# Mutating a two-helix minibinder against a head-tail adaptor protein

A proline in one strand of the target, a head-tail adaptor protein, lay against side chains from both helices of a 63-residue minibinder. Around it, the strands offered a mixture of nonpolar, polar and charged residues.

Target: MSEKLPPIGTLTDRVQLRRRMSAPEPEGGLATIYVPTGTTWARVRSLSARLAVANDARATAASHSVVLRFRTDIGPGDRILYRGRTLEVVSAADLNGRRAYLALTCNETEFAA

Starting binder: GREERRSIWAAYKSLEAAWDAFDRYLEETRGDPGARELNRRIERFLTGAERAFIERLEAYLRS

Structure prediction before any mutation:
Amino acid sequence: MSEKLPPIGTLTDRVQLRRRMSAPEPEGGLATIYVPTGTTWARVRSLSARLAVANDARATAASHSVVLRFRTDIGPGDRILYRGRTLEVVSAADLNGRRAYLALTCNETEFAA
Amino acid sequence: GREERRSIWAAYKSLEAAWDAFDRYLEETRGDPGARELNRRIERFLTGAERAFIERLEAYLRS
């Protein structure tokens, strides 16, 4: 039903974007790293209790909605730092299909970026 | 080879440290309109370096 987000008059929250990549460890093998790719303005909102109706573990994992100006260099598995919190991107969608805004659903993680 | 892996890892650690330092700098200059232009210039520089690093890493992983 409520697939629309509130009108976006301004994006007023500051976030740092991090891209998940594999990097070679010096002694061999690969490690997952989260490479900072800059900061940007966003609209960050906590998910409501109605949207998170599930057991407590799942509700805690499904924690934030983040809307950015449209871009293609962030998506599922990437991370966002917001006010000292690390959010993992679960899904990304072109809001309204107009390539103007990107809507991200994120789960807060206990791991630092 | 091993030299390339060490170089890539060192570059990543340096960029991570630079972004951490820049985040502190942004917090320290919050609310200072006189810092606005310099902040934009530093951010643009760091973003350019980051894109170059990603290109290098992607090339290594494809090789």

That proline was target Pro24. All structures and binding outcomes here were computed, with none measured. Each trial mutated the working design, meaning the best binder so far, and was compared with it.

## Trial 1: Asp20 to Thr and Tyr60 to Phe

Mutating Asp20 to Thr and Tyr60 to Phe left predicted binding about the same. On helix 1, Thr20 gave up a salt bridge to target Arg18; on helix 2, Phe60 still rested against target Pro24. Neither the bridge nor the tyrosine hydroxyl seemed essential, and the working design stayed unchanged.

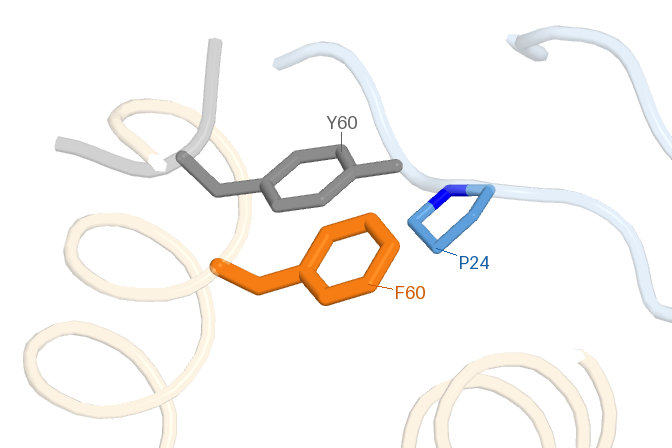
Tyr60 to Phe beside target Pro24, with the old side chain gray, the new one orange and the target blue. Dashes in these pictures mark polar contacts in a single prediction; the discussion ignores those that don't recur across predictions.

## Trial 2: Ile54 to Gln

Ile54 to Gln, on helix 2, was predicted to be tolerated but was not kept. Isoleucine had contacted target Arg19, Met21 and Val35, whereas glutamine retained only Met21. Binder Glu58 also lost its salt bridge to target Arg19. The contacts did not explain why these losses cost so little.

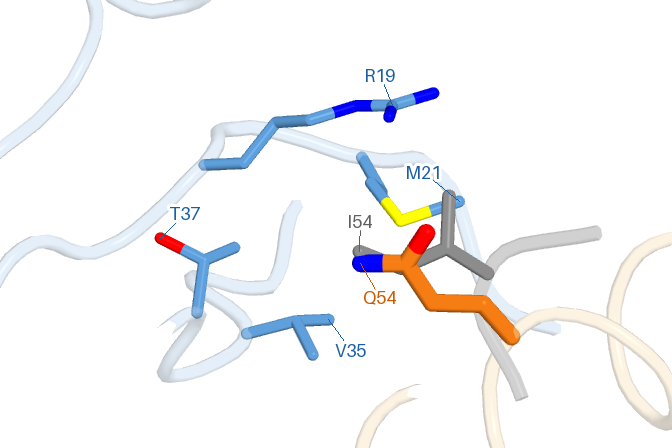
Ile54 to Gln with target Arg19, Met21, Val35 and Thr37.

## Trial 3: Asp23 to Ser and Leu61 to Ile

Predicted binding held steady with Asp23 to Ser and Leu61 to Ile, and neither was adopted. Both positions made only marginal contacts. Residue 23, on helix 1, grazed target Gln16 and Thr39 before and after, while residue 61, on helix 2, stayed near target Ser22 but left Leu30.

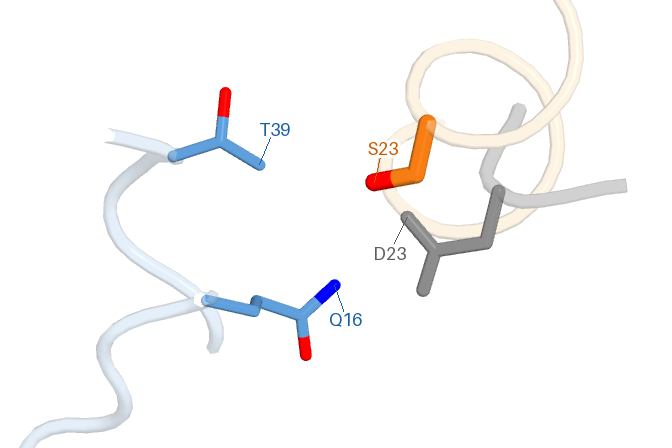
Asp23 to Ser near target Gln16 and Thr39.

## Trial 4: Tyr12 to Phe

With Tyr12 to Phe, predicted binding was much stronger, and this variant became the working design. Either ring reached from helix 1 to target Ile33 and Val35, and binder Trp19 now also contacted target Thr39. Removing the hydroxyl may have avoided the cost of burying a polar group against a nonpolar patch.

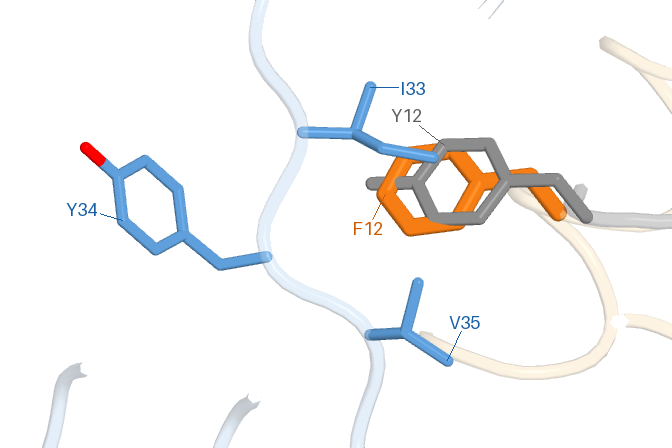
Tyr12 to Phe with target Ile33, Tyr34 and Val35.

## Trial 5: Asp23 to Thr and Glu50 to Asp

The variant combining Asp23 to Thr and Glu50 to Asp was predicted to bind far worse. In the working design, Asp23 hydrogen-bonded to target Gln16, and Glu50 on helix 2 lay against target Thr37. The variant could not be placed reliably, so its contacts were unknown and this trial alone implicated neither mutation individually.

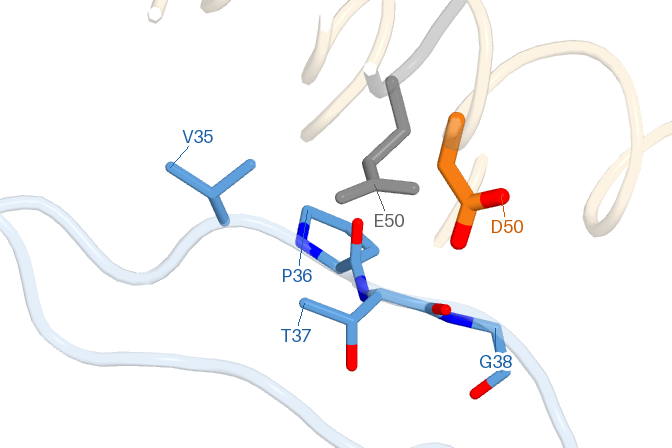
Glu50 to Asp near target Val35, Pro36, Thr37 and Gly38.

## Trial 6: Ile8 to Phe and Ile54 to Asp

Together, Ile8 to Phe and Ile54 to Asp were predicted to be severely damaging. Ile8 on helix 1 had touched target Pro24, and Ile54 had covered target Met21 and Val35. No dependable bound arrangement emerged. Crowding by the ring or a charge against nonpolar surface could each have been responsible.

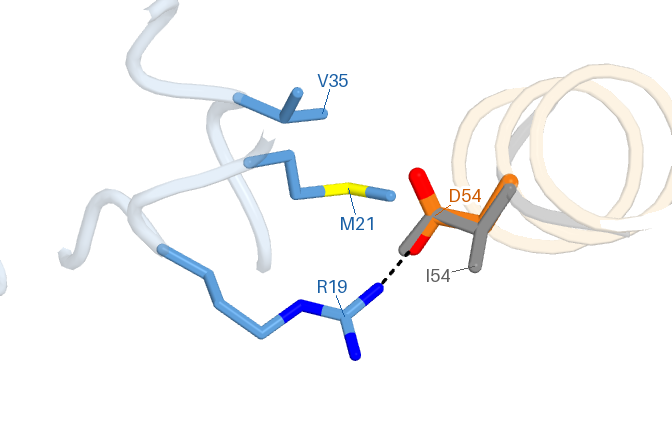
Ile54 to Asp with target Arg19, Met21 and Val35.

## Trial 7: Leu57 to Gln

Leu57 to Gln made predicted binding much weaker. This helix 2 leucine had nestled against target Met21 and Ala23; glutamine instead hydrogen-bonded to the backbone of target Ser22. The new bond apparently could not repay the lost hydrophobic packing.

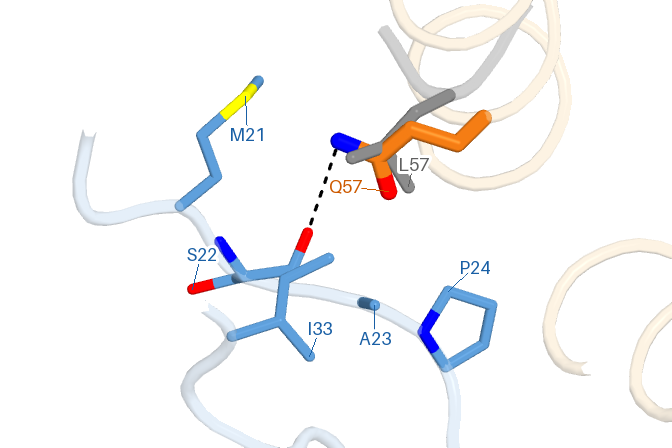
Leu57 to Gln among target Met21, Ser22, Ala23, Pro24 and Ile33.

## Trial 8: Arg2 to Tyr and Asp23 to Thr

Arg2 to Tyr with Asp23 to Thr was predicted to be advantageous, and both were carried forward. Early in helix 1, Tyr2 settled against target Pro26, which arginine had only brushed. Thr23 kept the hydrogen bond to target Gln16. Binder Asp20 and Trp19 gained hydrogen bonds to that glutamine, the latter involving backbone, and binder Leu26 met target Thr39.

Credit could not yet be divided, but Thr23's presence here suggested that Glu50 to Asp had driven the loss in trial 5.

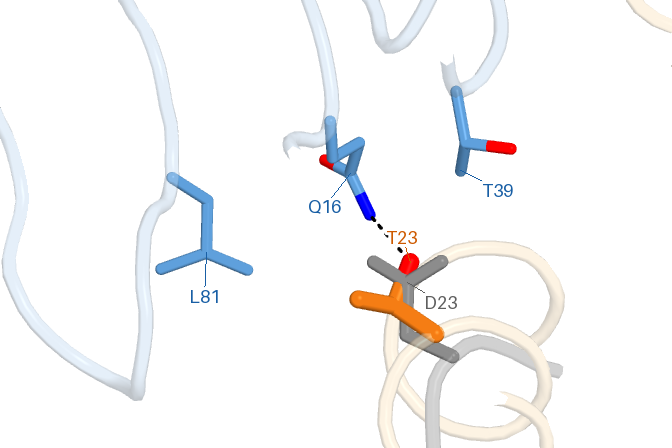
Asp23 to Thr with target Gln16, Thr39 and Leu81.

## Trial 9: Ile8 to Gly and Tyr60 to Trp

Predicted binding was far weaker after Ile8 to Gly and Tyr60 to Trp. Both original side chains had leaned on target Pro24, and the variant's placement was uncertain. Glycine removes packing and can destabilize a helix, while tryptophan may have been too bulky.

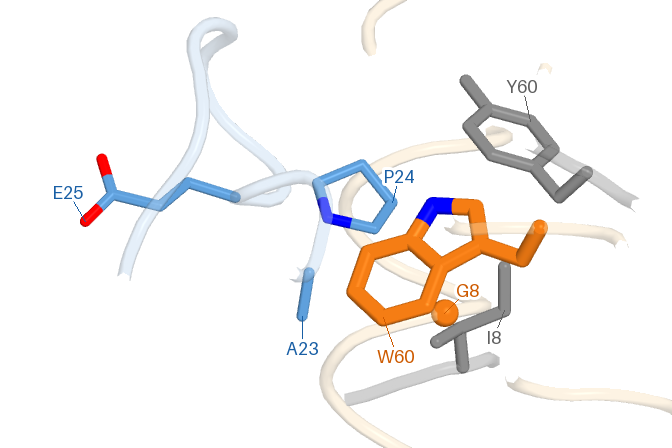
Tyr60 to Trp and Ile8 to Gly, overlaid on the earlier design's pose, near target Ala23, Pro24 and Glu25.

## Trial 10: Tyr2 to Arg

Reverting Tyr2 to Arg made no appreciable difference to predicted binding, so the working design retained tyrosine. Packing against target Pro26 gave way to a salt bridge with target Glu27, and binder Trp9 lost contact with target Ala23. With tyrosine dispensable, Thr23 was the likely source of the gain in trial 8.

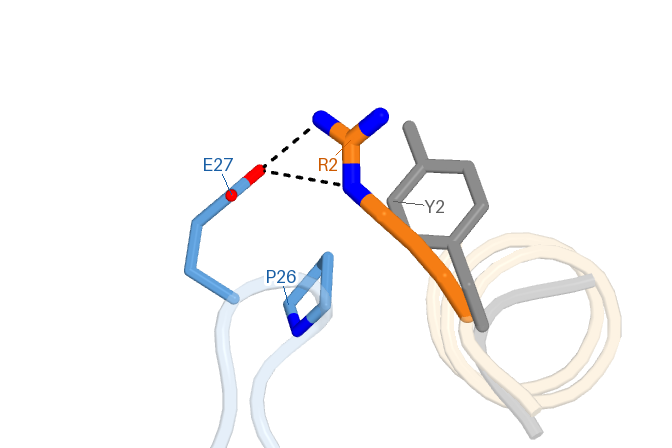
Tyr2 to Arg beside target Pro26 and Glu27.

## Trial 11: Leu15 to Val and Glu50 to Leu

With Leu15 to Val and Glu50 to Leu, the binder was predicted to bind worse. Shortening residue 15 on helix 1 removed a faint contact with target Val35. Leu50 reached target Pro36 as well as Thr37, which glutamate had already touched. These small contact changes did not clearly explain the decline.

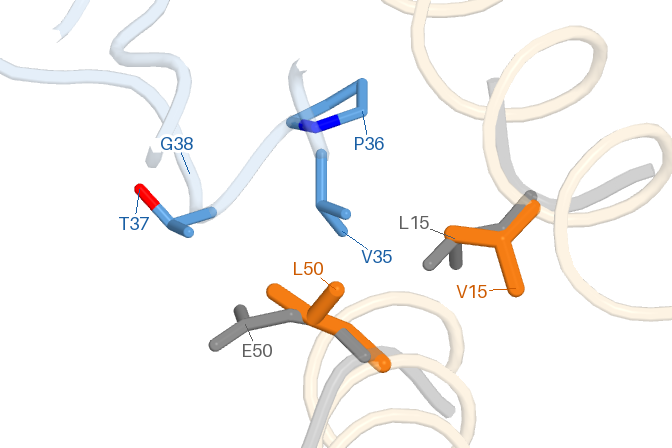
Glu50 to Leu and Leu15 to Val with target Val35, Pro36, Thr37 and Gly38.

## Trial 12: Arg6 to Asn and Phe12 to Gln

Arg6 to Asn and Phe12 to Gln, both on helix 1, were together predicted to be highly damaging. Asn6 only skimmed target Pro26, where arginine had rested. Phe12 had spanned target Ile33, Tyr34 and Val35, but glutamine reached just Ile33. Binder Trp9 also lost target Ala23, and binder Asp20 its bond to target Gln16, although binder Glu50 gained target Pro36. Reduced packing at either mutated position was a plausible cause.

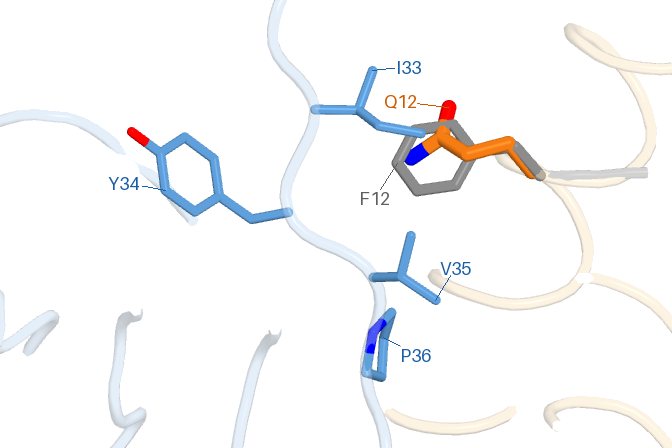
Phe12 to Gln with target Ile33, Tyr34, Val35 and Pro36.

## Trial 13: Arg6 to Phe and Phe12 to Trp

Pairing Arg6 to Phe with Phe12 to Trp gave much weaker predicted binding. Phe6 preserved the contact with target Pro26, while Trp12 kept target Ile33 but lost Tyr34 and Val35. The larger ring may have fitted poorly, though its effect was not isolated.

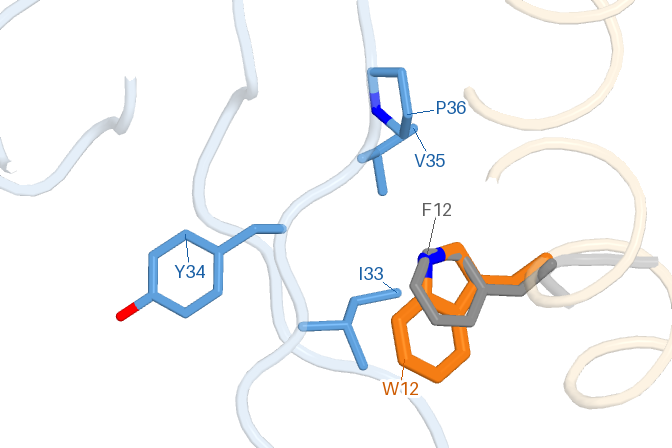
Phe12 to Trp with target Ile33, Tyr34, Val35 and Pro36.

## Trial 14: Arg30 to Tyr and Phe53 to Leu

Arg30 to Tyr plus Phe53 to Leu yielded a variant predicted to bind worse. From the binder's loop, Arg30 had hydrogen-bonded to the backbone of target Thr12 and lain against target Trp41; tyrosine made no lasting contact. On helix 2, residue 53 kept target Val35 but lost Ile33. Binder Ile54 left target Val35, while binder Leu61 gained target Ser22. Either mutation could have contributed.

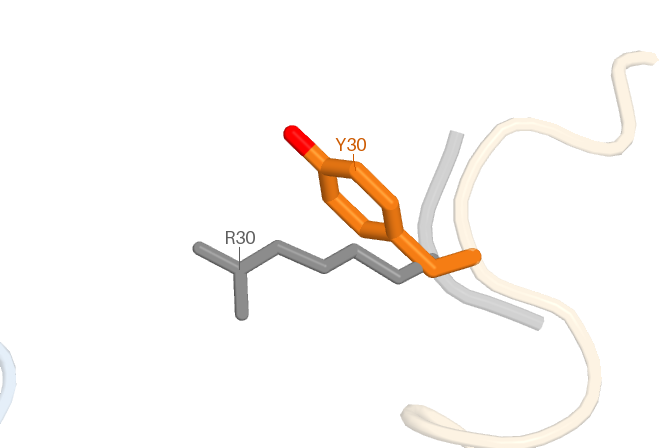
Arg30 to Tyr, with the old binder overlaid on the new pose and no target residue close enough to draw.

## Trial 15: Arg30 to Phe and Tyr60 to Leu

Predicted binding became far weaker with Arg30 to Phe and Tyr60 to Leu. Arg30 had engaged target Thr12 and Trp41, and Tyr60 target Pro24, but the new complex was too uncertain to interpret. Losing arginine's hydrogen-bond donors, tyrosine's flat ring or both may have mattered.

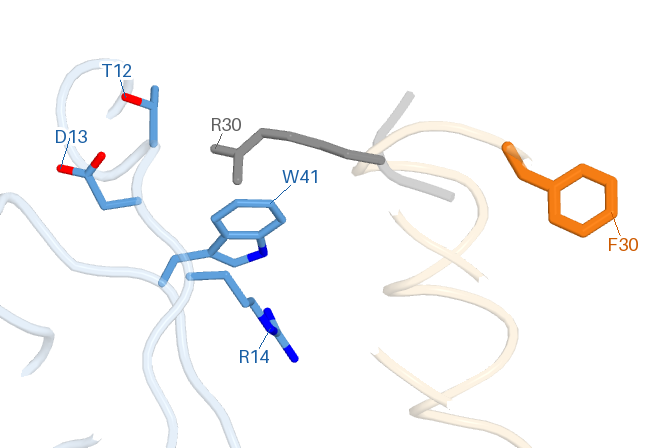
Arg30 to Phe, overlaid on the earlier design's pose, near target Thr12, Asp13, Arg14 and Trp41.

## Trial 16: Tyr2 to Arg and Leu26 to Gln

The variant carrying Tyr2 to Arg and Leu26 to Gln was predicted to bind better and became the working design. Arg2 again traded target Pro26 for a salt bridge with target Glu27. Late in helix 1, Gln26 preserved leucine's contact with target Thr39 and added a hydrogen bond to it. Because Tyr2 to Arg alone had been neutral, glutamine probably supplied the gain.

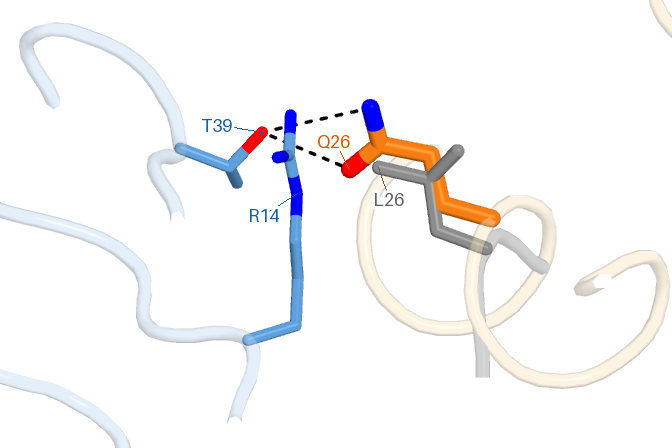
Leu26 to Gln with target Arg14 and Thr39.

## What the target wanted

The best design overall came from trial 16 and was predicted to bind far better than the start. It differed by Tyr12 to Phe, Asp23 to Thr and Leu26 to Gln.

Final binder: GREERRSIWAAFKSLEAAWDAFTRYQEETRGDPGARELNRRIERFLTGAERAFIERLEAYLRS

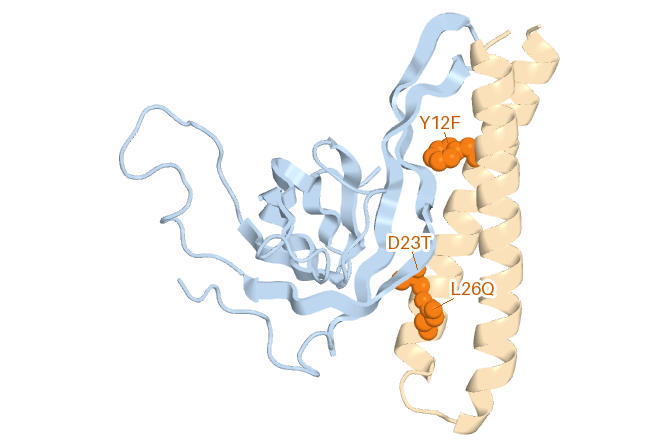
The final complex, with the target pale blue, the binder pale orange and side chains differing from the start as orange spheres.

The predictions favored nonpolar binder side chains over the target's nonpolar strand residues, most clearly Phe12 over Ile33 to Val35 and Leu57 over Met21 and Ala23. Binder Phe53, Ile54 and the untested Trp9 and Trp19 extended that surface, while tyrosine or phenylalanine at position 60 suited target Pro24.

Near target Gln16 and Thr39, the predictions favored neutral hydrogen-bonding partners, binder Thr23 and Gln26, with Arg30 retained beside target Thr12 and Trp41. Binder position 2 accepted arginine or tyrosine, and position 54 tolerated glutamine.

The clearest things to avoid were tyrosine at binder position 12 and glutamine at 57. Paired mutations argued more tentatively against glutamine or tryptophan at 12, aspartate at 50 or 54, aromatic rings at 30, and large changes in size or shape at 8 and 60.